Designing a Helical Minibinder for a Halomonas Phasin

The target was a phasin family protein from Halomonas kenyensis, or possibly one domain of it. The binding site was an extended, almost entirely helical surface, with aliphatic and aromatic side chains interspersed among polar ones.

Target sequence: MQNYRFDTKPFEAMLLGPARAYATLSLEYTEKLVAAQLDAAKSYTDTSLAQARSLLDVRDADSLRTYVEKQQQFATNISERLKNDAEKVVSLNQDFFQQSQKLAESNLKQAQQATSQAAKA

The starting design was a 68-residue minibinder that laid two helices along this surface.

Starting sequence: MLEDVFEFADEQKEDADDLFSEIIDILAEYEDSDNVEDIVKAFEKVEKAMNDFKKKAKKKQEKLLKKL

A model of the two together, with the target as the first chain:
Amino acid sequence: MQNYRFDTKPFEAMLLGPARAYATLSLEYTEKLVAAQLDAAKSYTDTSLAQARSLLDVRDADSLRTYVEKQQQFATNISERLKNDAEKVVSLNQDFFQQSQKLAESNLKQAQQATSQAAKA
Amino acid sequence: MLEDVFEFADEQKEDADDLFSEIIDILAEYEDSDNVEDIVKAFEKVEKAMNDFKKKAKKKQEKLLKKL
């Protein structure tokens, strides 16, 4: 004999799908944020090490001047990277907002259609 | 500056976890309903929670961008 408990709560089933969709969306968003943070950390580490190694080329006044100029370029590059990293996180937020809104609209539309069907019955 | 960007990302991850927990609590509140209008109410509450999250995130976003 079949156990009908799993089939006797259609409204509970209507909520489980949306709950899983929100969980998936939240996990994907978190994963993308972590990836962006790791990418930024790696880039800053690589750039900082390259700048530190350029000190090894300083041997005279001319190469010291070159090092100072590279240090100024390094500061500019770091500032531009920070803005790009912030914009990346902002973009990930906007994608999450849009996907969440589409999911909410779809769930609300389906619930409203179920209400219309019940009124006809 | 890098710390500010990472702190913002960490706060967004934490706020997203809180939002998901709130959504699950809302849906669980209506799990035993036999009324389709309660399903509409549940998703209306979810929509409000998402809008509150978006407002909070936009305020933090604005604060971060002013520092840059």

All structures and outcomes were computed rather than measured, so every effect on binding should be read as a prediction. Each candidate was made from the best design so far, the incumbent, and ranked against it. Mutations always refer to the binder.

1. L2P/F6L ranked better than the starting design and became the incumbent. Near the beginning of helix 1, where proline is generally tolerated, P2 kept the leucine's contacts with target Y44 and L82. L6 preserved the backbone hydrogen bond to target Q37 and the contact with A41, while exchanging A40 for Y44. Smaller nonpolar side chains may have fitted this patch more comfortably, but neither mutation was tested alone.

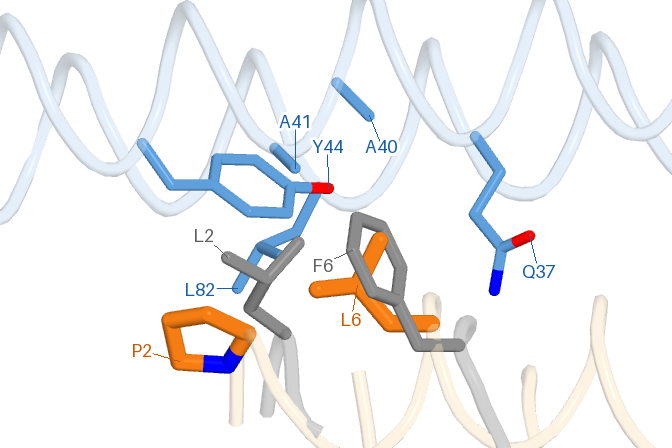
F6L and L2P beside target Q37, A40, A41, Y44 and L82, with old side chains in gray, new ones in orange and target residues in blue. Throughout, dashed lines are the polar contacts of just the one model drawn; the text goes by what most predictions agree on, which may be fewer bonds.

2. F8Y/Y30L ranked far worse and was discarded. In helix 1, F8 had rested against target V89, whereas Y30 had no consistent partner on the target. The candidate could not be placed reliably, so the cause was uncertain: the added hydroxyl may have suited a nonpolar contact poorly, or Y30 may have supported the binder's own fold.

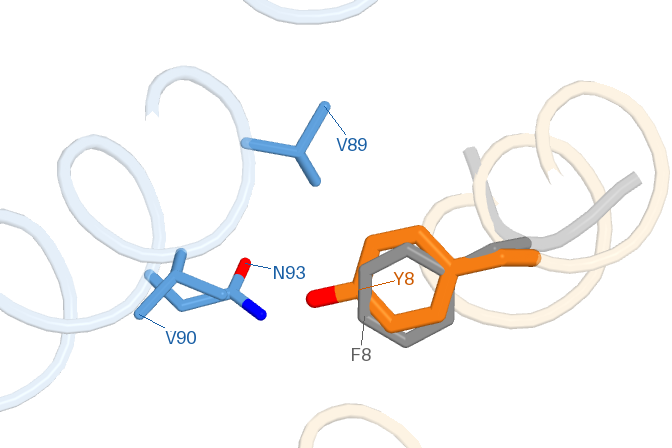
F8Y laid onto the earlier design's pose, with target V89, V90 and N93.

3. With F43N/A57H, the design ranked far worse, and the incumbent stayed. In helix 2, F43 had lain among target P18, N107, L108 and A111, and A57 against target F97. No dependable binding arrangement emerged. A small polar asparagine would plausibly leave the first site underfilled, while histidine could crowd the second.

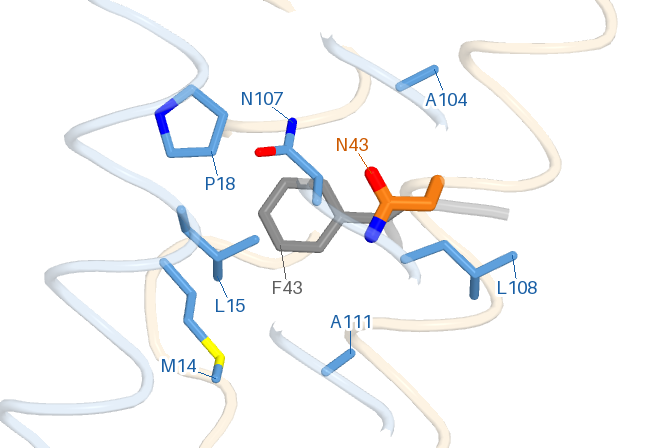
F43N with target M14, L15, P18, A104, N107, L108 and A111.

4. F43Y alone also ranked far worse and was rejected. Adding just a hydroxyl to the ring was enough to leave the binder's placement uncertain. Together with the previous candidate, this suggested that the largely nonpolar site around target P18, L108 and A111 needed a hydrophobic side chain of closely matched size.

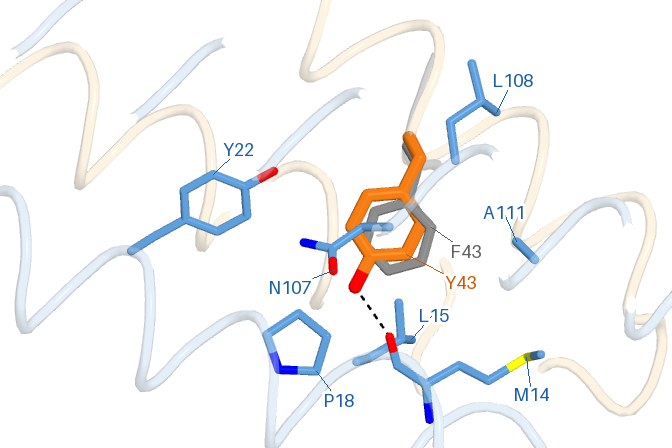
F43Y with target M14, L15, P18, Y22, N107, L108 and A111.

5. V5N/E37T ranked worse and was not kept. In helix 1, V5 had sat against target L82 and D85; asparagine instead formed hydrogen bonds to target Y44 and the backbone of L82. In helix 2, threonine only grazed target T115, which the glutamate had contacted more fully. The new hydrogen bonds apparently did not compensate for the packing lost at these positions.

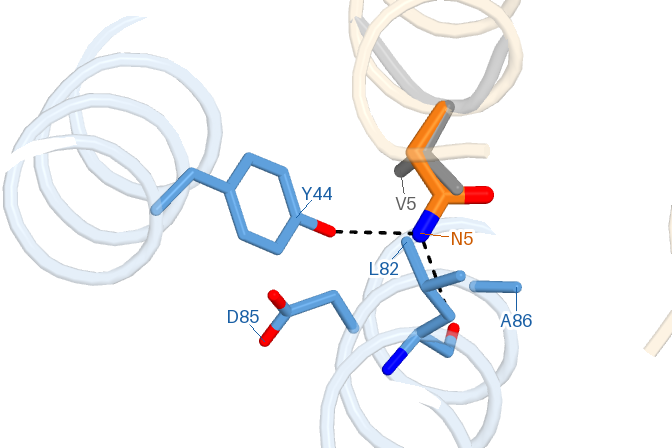
V5N with target Y44, L82, D85 and A86.

6. K58F ranked about the same, leaving the incumbent in place. This helix 2 lysine had only brushed target Q94 and F97, and phenylalanine found no lasting contact. Binder Q61 also lost a hydrogen bond to target N93. The added hydrophobic surface probably offered little because it did not engage the target.

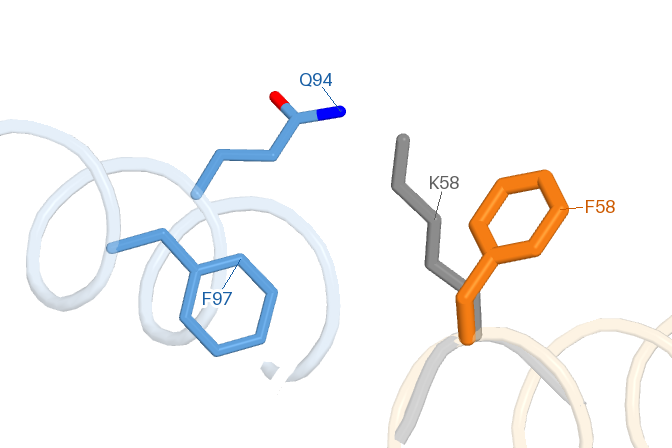
K58F with target Q94 and F97.

7. The candidate P2Y/Q12R ranked far worse and was dropped. Both mutations altered helix 1 contacts: P2 had met target Y44 and L82, and Q12 had hydrogen-bonded to target N93. Either larger side chain might have disturbed the fit, but without a trustworthy model of the complex their effects could not be separated.

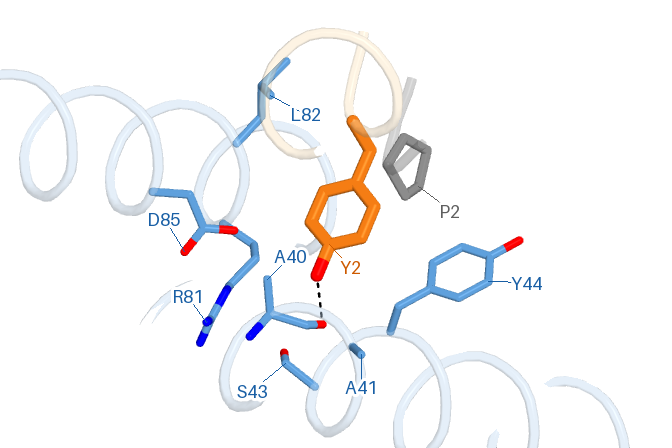
P2Y with target A40, A41, S43, Y44, R81, L82 and D85.

8. E37Q/L65F ranked better and was adopted as the incumbent. Near the end of helix 2, L65 had scarcely reached target A86, whereas phenylalanine lay across A86, E87 and V90. Binder Q37 made only slight contact with target T115, and binder Q61 lost its hydrogen bond to target N93. The ring's broader packing was the likeliest explanation, although removing the glutamate's charge may also have contributed.

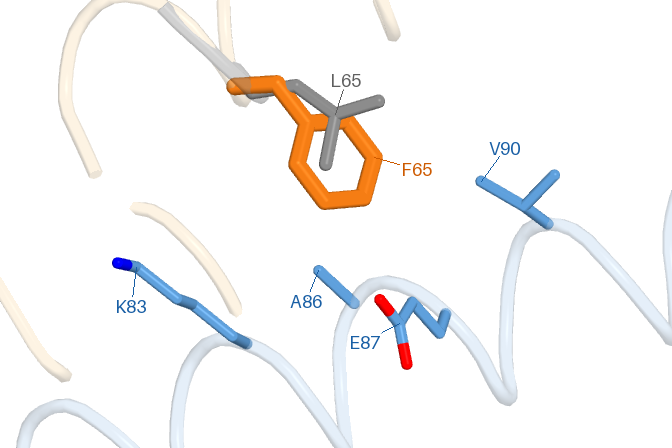
L65F with target K83, A86, E87 and V90.

9. V5T/L6H ranked far worse, so neither mutation was retained. Threonine stayed against target D85 but lost L82. Histidine touched target Q37 but gave up the backbone hydrogen bond to it, along with the leucine's contacts with A41 and Y44. Although binder A9 gained contact with target V89, making these neighboring positions more polar appeared to loosen the start of helix 1.

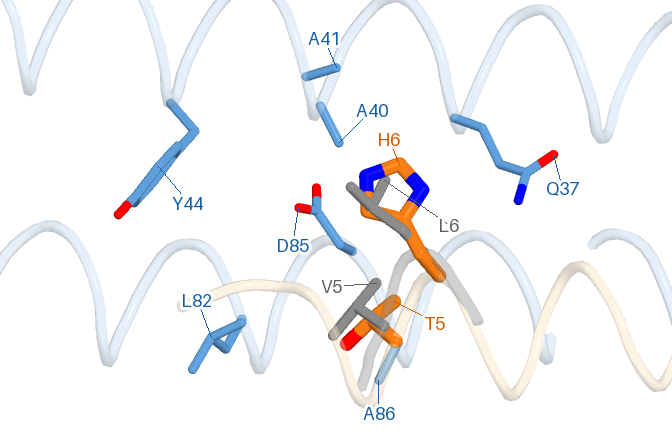
L6H and V5T with target Q37, A40, A41, Y44, L82, D85 and A86.

10. For L27M/D32N, the ranking was worse, and the incumbent stood. Late in helix 1, methionine extended the leucine's contact with target A19 to include L15, P18 and Y22. Loop position 32 had no regular target contact before or after. The contacts did not explain the decline, and a wider reach was evidently no guarantee of improvement.

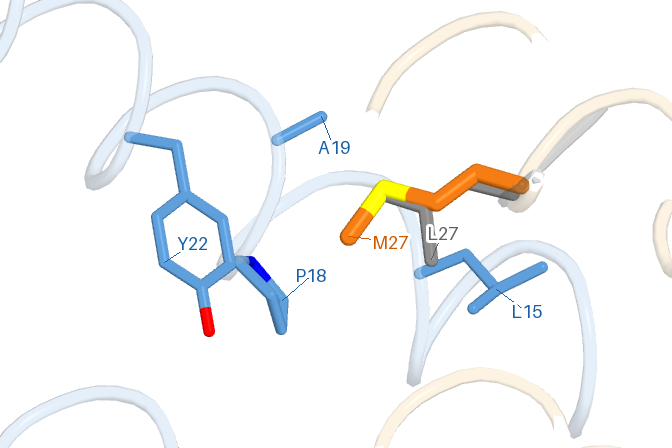
L27M with target L15, P18, A19 and Y22.

11. K13I ranked worse and was set aside. This helix 1 lysine had lain against target L33 while hydrogen-bonding to target Q37. Isoleucine kept L33 and added V34 but could not form that bond, and binder D10 lost its own bond to Q37. Extra nonpolar contacts, including some made by binder L6 and F8, apparently failed to offset the lost polar interactions.

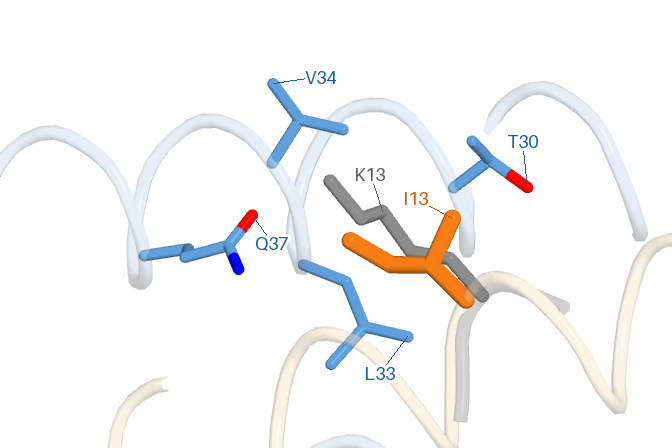
K13I with target T30, L33, V34 and Q37.

12. I39M ranked level with the incumbent and was not carried forward. The helix 2 methionine kept target F11 and M14 and traded L15 for A111. Elsewhere, binder F8 and L27 gained contacts, while binder F53 lost target F97. The site seemed to accept either aliphatic side chain, with gains and losses roughly balanced.

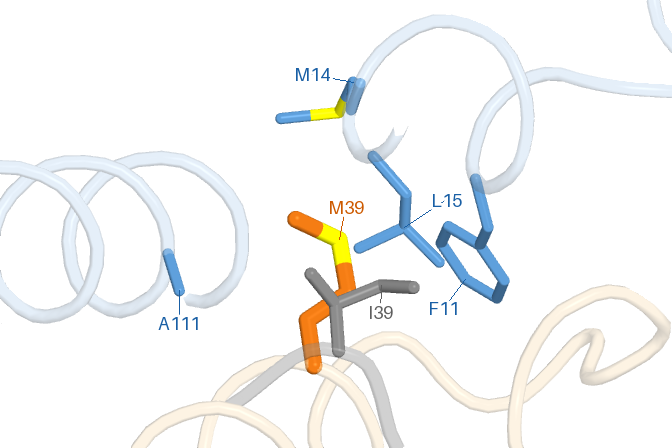
I39M with target F11, M14, L15 and A111.

13. L19Y/S33P left the ranking essentially unchanged and was not adopted. In helix 1, tyrosine maintained the leucine's contact with target F96 and added a hydrogen bond to S100. In the loop, proline settled against target F11, which serine had only skimmed. These gains may have been canceled in helix 2, where I39 lost target L15 and M50 exchanged target Y22 for Q101.

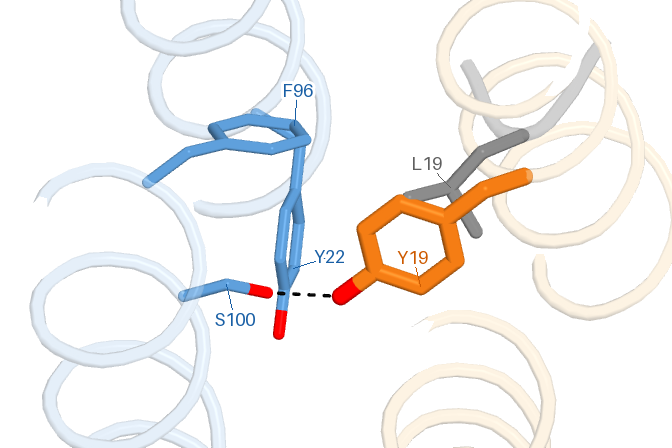
L19Y with target Y22, F96 and S100.

14. V36M/V40Y ranked far worse and was discarded. Early in helix 2, V36 had fitted against target F11, A114 and T115, and V40 against target A111 and Q112. The candidate had no well-defined position on the target. Enlarging both valines may have prevented the close helix approach that small target alanines allow.

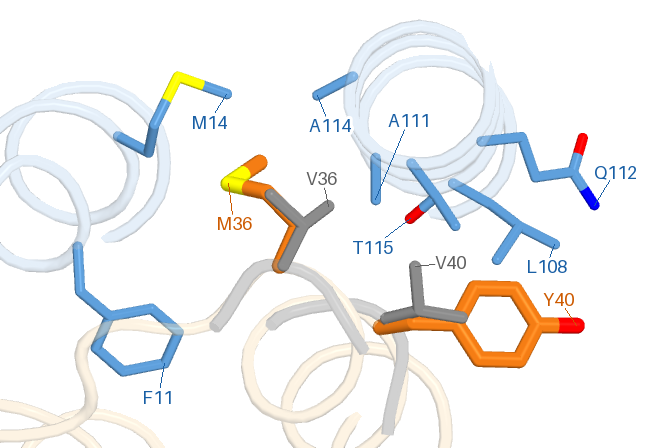
V36M and V40Y with target F11, M14, L108, A111, Q112, A114 and T115.

15. The pair L6H/I24N ranked far worse, and the incumbent remained. Histidine kept the backbone hydrogen bond to target Q37 this time, but again lost A41 and Y44. Farther along helix 1, asparagine weakened the isoleucine's contact with target A19, and in helix 2, F65 lost target E87. Both histidine candidates thus pointed to a need for nonpolar packing at position 6, though neither isolated the mutation.

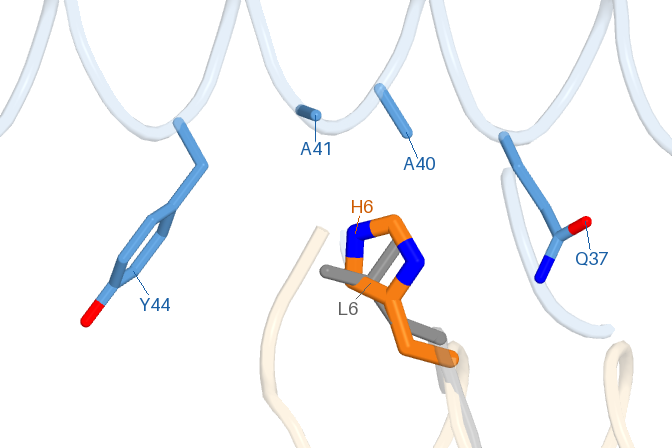
L6H with target Q37, A40, A41 and Y44.

16. D10L/V36M ranked worse and was rejected. Leucine removed the helix 1 aspartate's hydrogen bond to target Q37 and made little contact in return, a plausible cause of the decline. Methionine kept the valine's partners and added target M14, while binder E47 came close to the like-charged target E105. Because V36M allowed a defined complex here, V40Y became the stronger suspect in candidate 14.

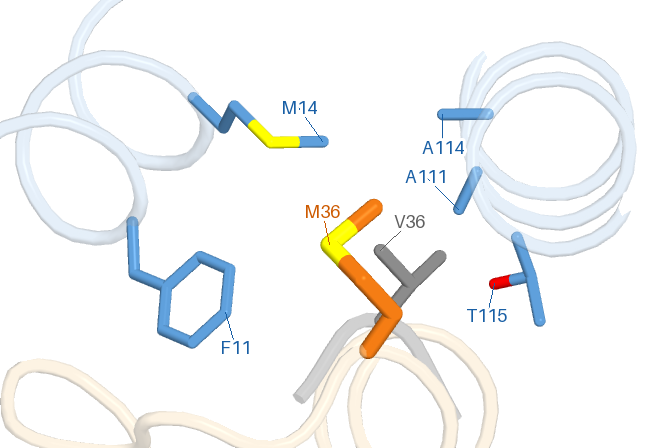
V36M with target F11, M14, A111, A114 and T115.

17. E47L ranked far better and replaced the incumbent. This helix 2 glutamate had made only glancing contact with target E105 and L108, whereas leucine nestled against A104 and E105. The mutation probably relieved repulsion between the glutamates while adding nonpolar packing. In helix 1, F8, Q12 and K13 gained contacts with target V90, V89 and V34, respectively, although binder V46 lost target Y22.

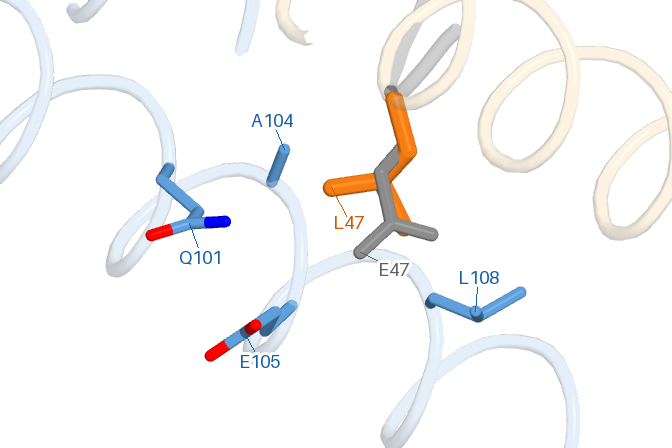
E47L with target Q101, A104, E105 and L108.

The best design overall carried L2P/F6L/E37Q/E47L/L65F. It ranked far better than the starting design, and its interface was predicted with confidence.

Final sequence: MPEDVLEFADEQKEDADDLFSEIIDILAEYEDSDNVQDIVKAFEKVLKAMNDFKKKAKKKQEKLFKKL

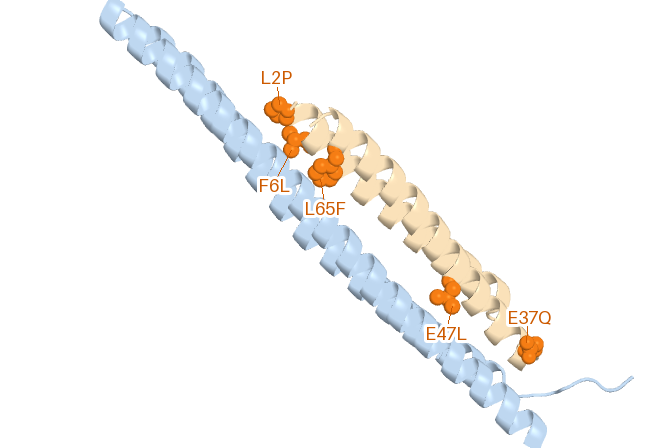
The whole final complex, with the target in pale blue, the binder in pale orange and side chains that differ from the start as orange spheres.

For this target, the predictions favored a long hydrophobic face with selected polar contacts. In helix 1, that meant compact nonpolar side chains at positions 2, 5 and 6, around target Y44 and L82, and F8 against target V89 and V90. Polar D10 and K13 were worth keeping near target Q37, as was Q12 near target N93. Binder F20, M50 and F53 covered the target's aromatic Y22, F96 and F97, but were never varied.

In helix 2, the predictions favored phenylalanine at 43, beside target P18 and L108, and leucine at 47, against target A104 and E105; these positions had the clearest support from single mutations. Paired mutations also pointed to a small side chain at 40 and an aromatic ring at 65, beside target V90. The changes to avoid were polar groups at 5, 6 or 43, bulk at 40, a negative charge facing target E105, and hydrophobic replacements that sacrificed hydrogen bonds to target Q37.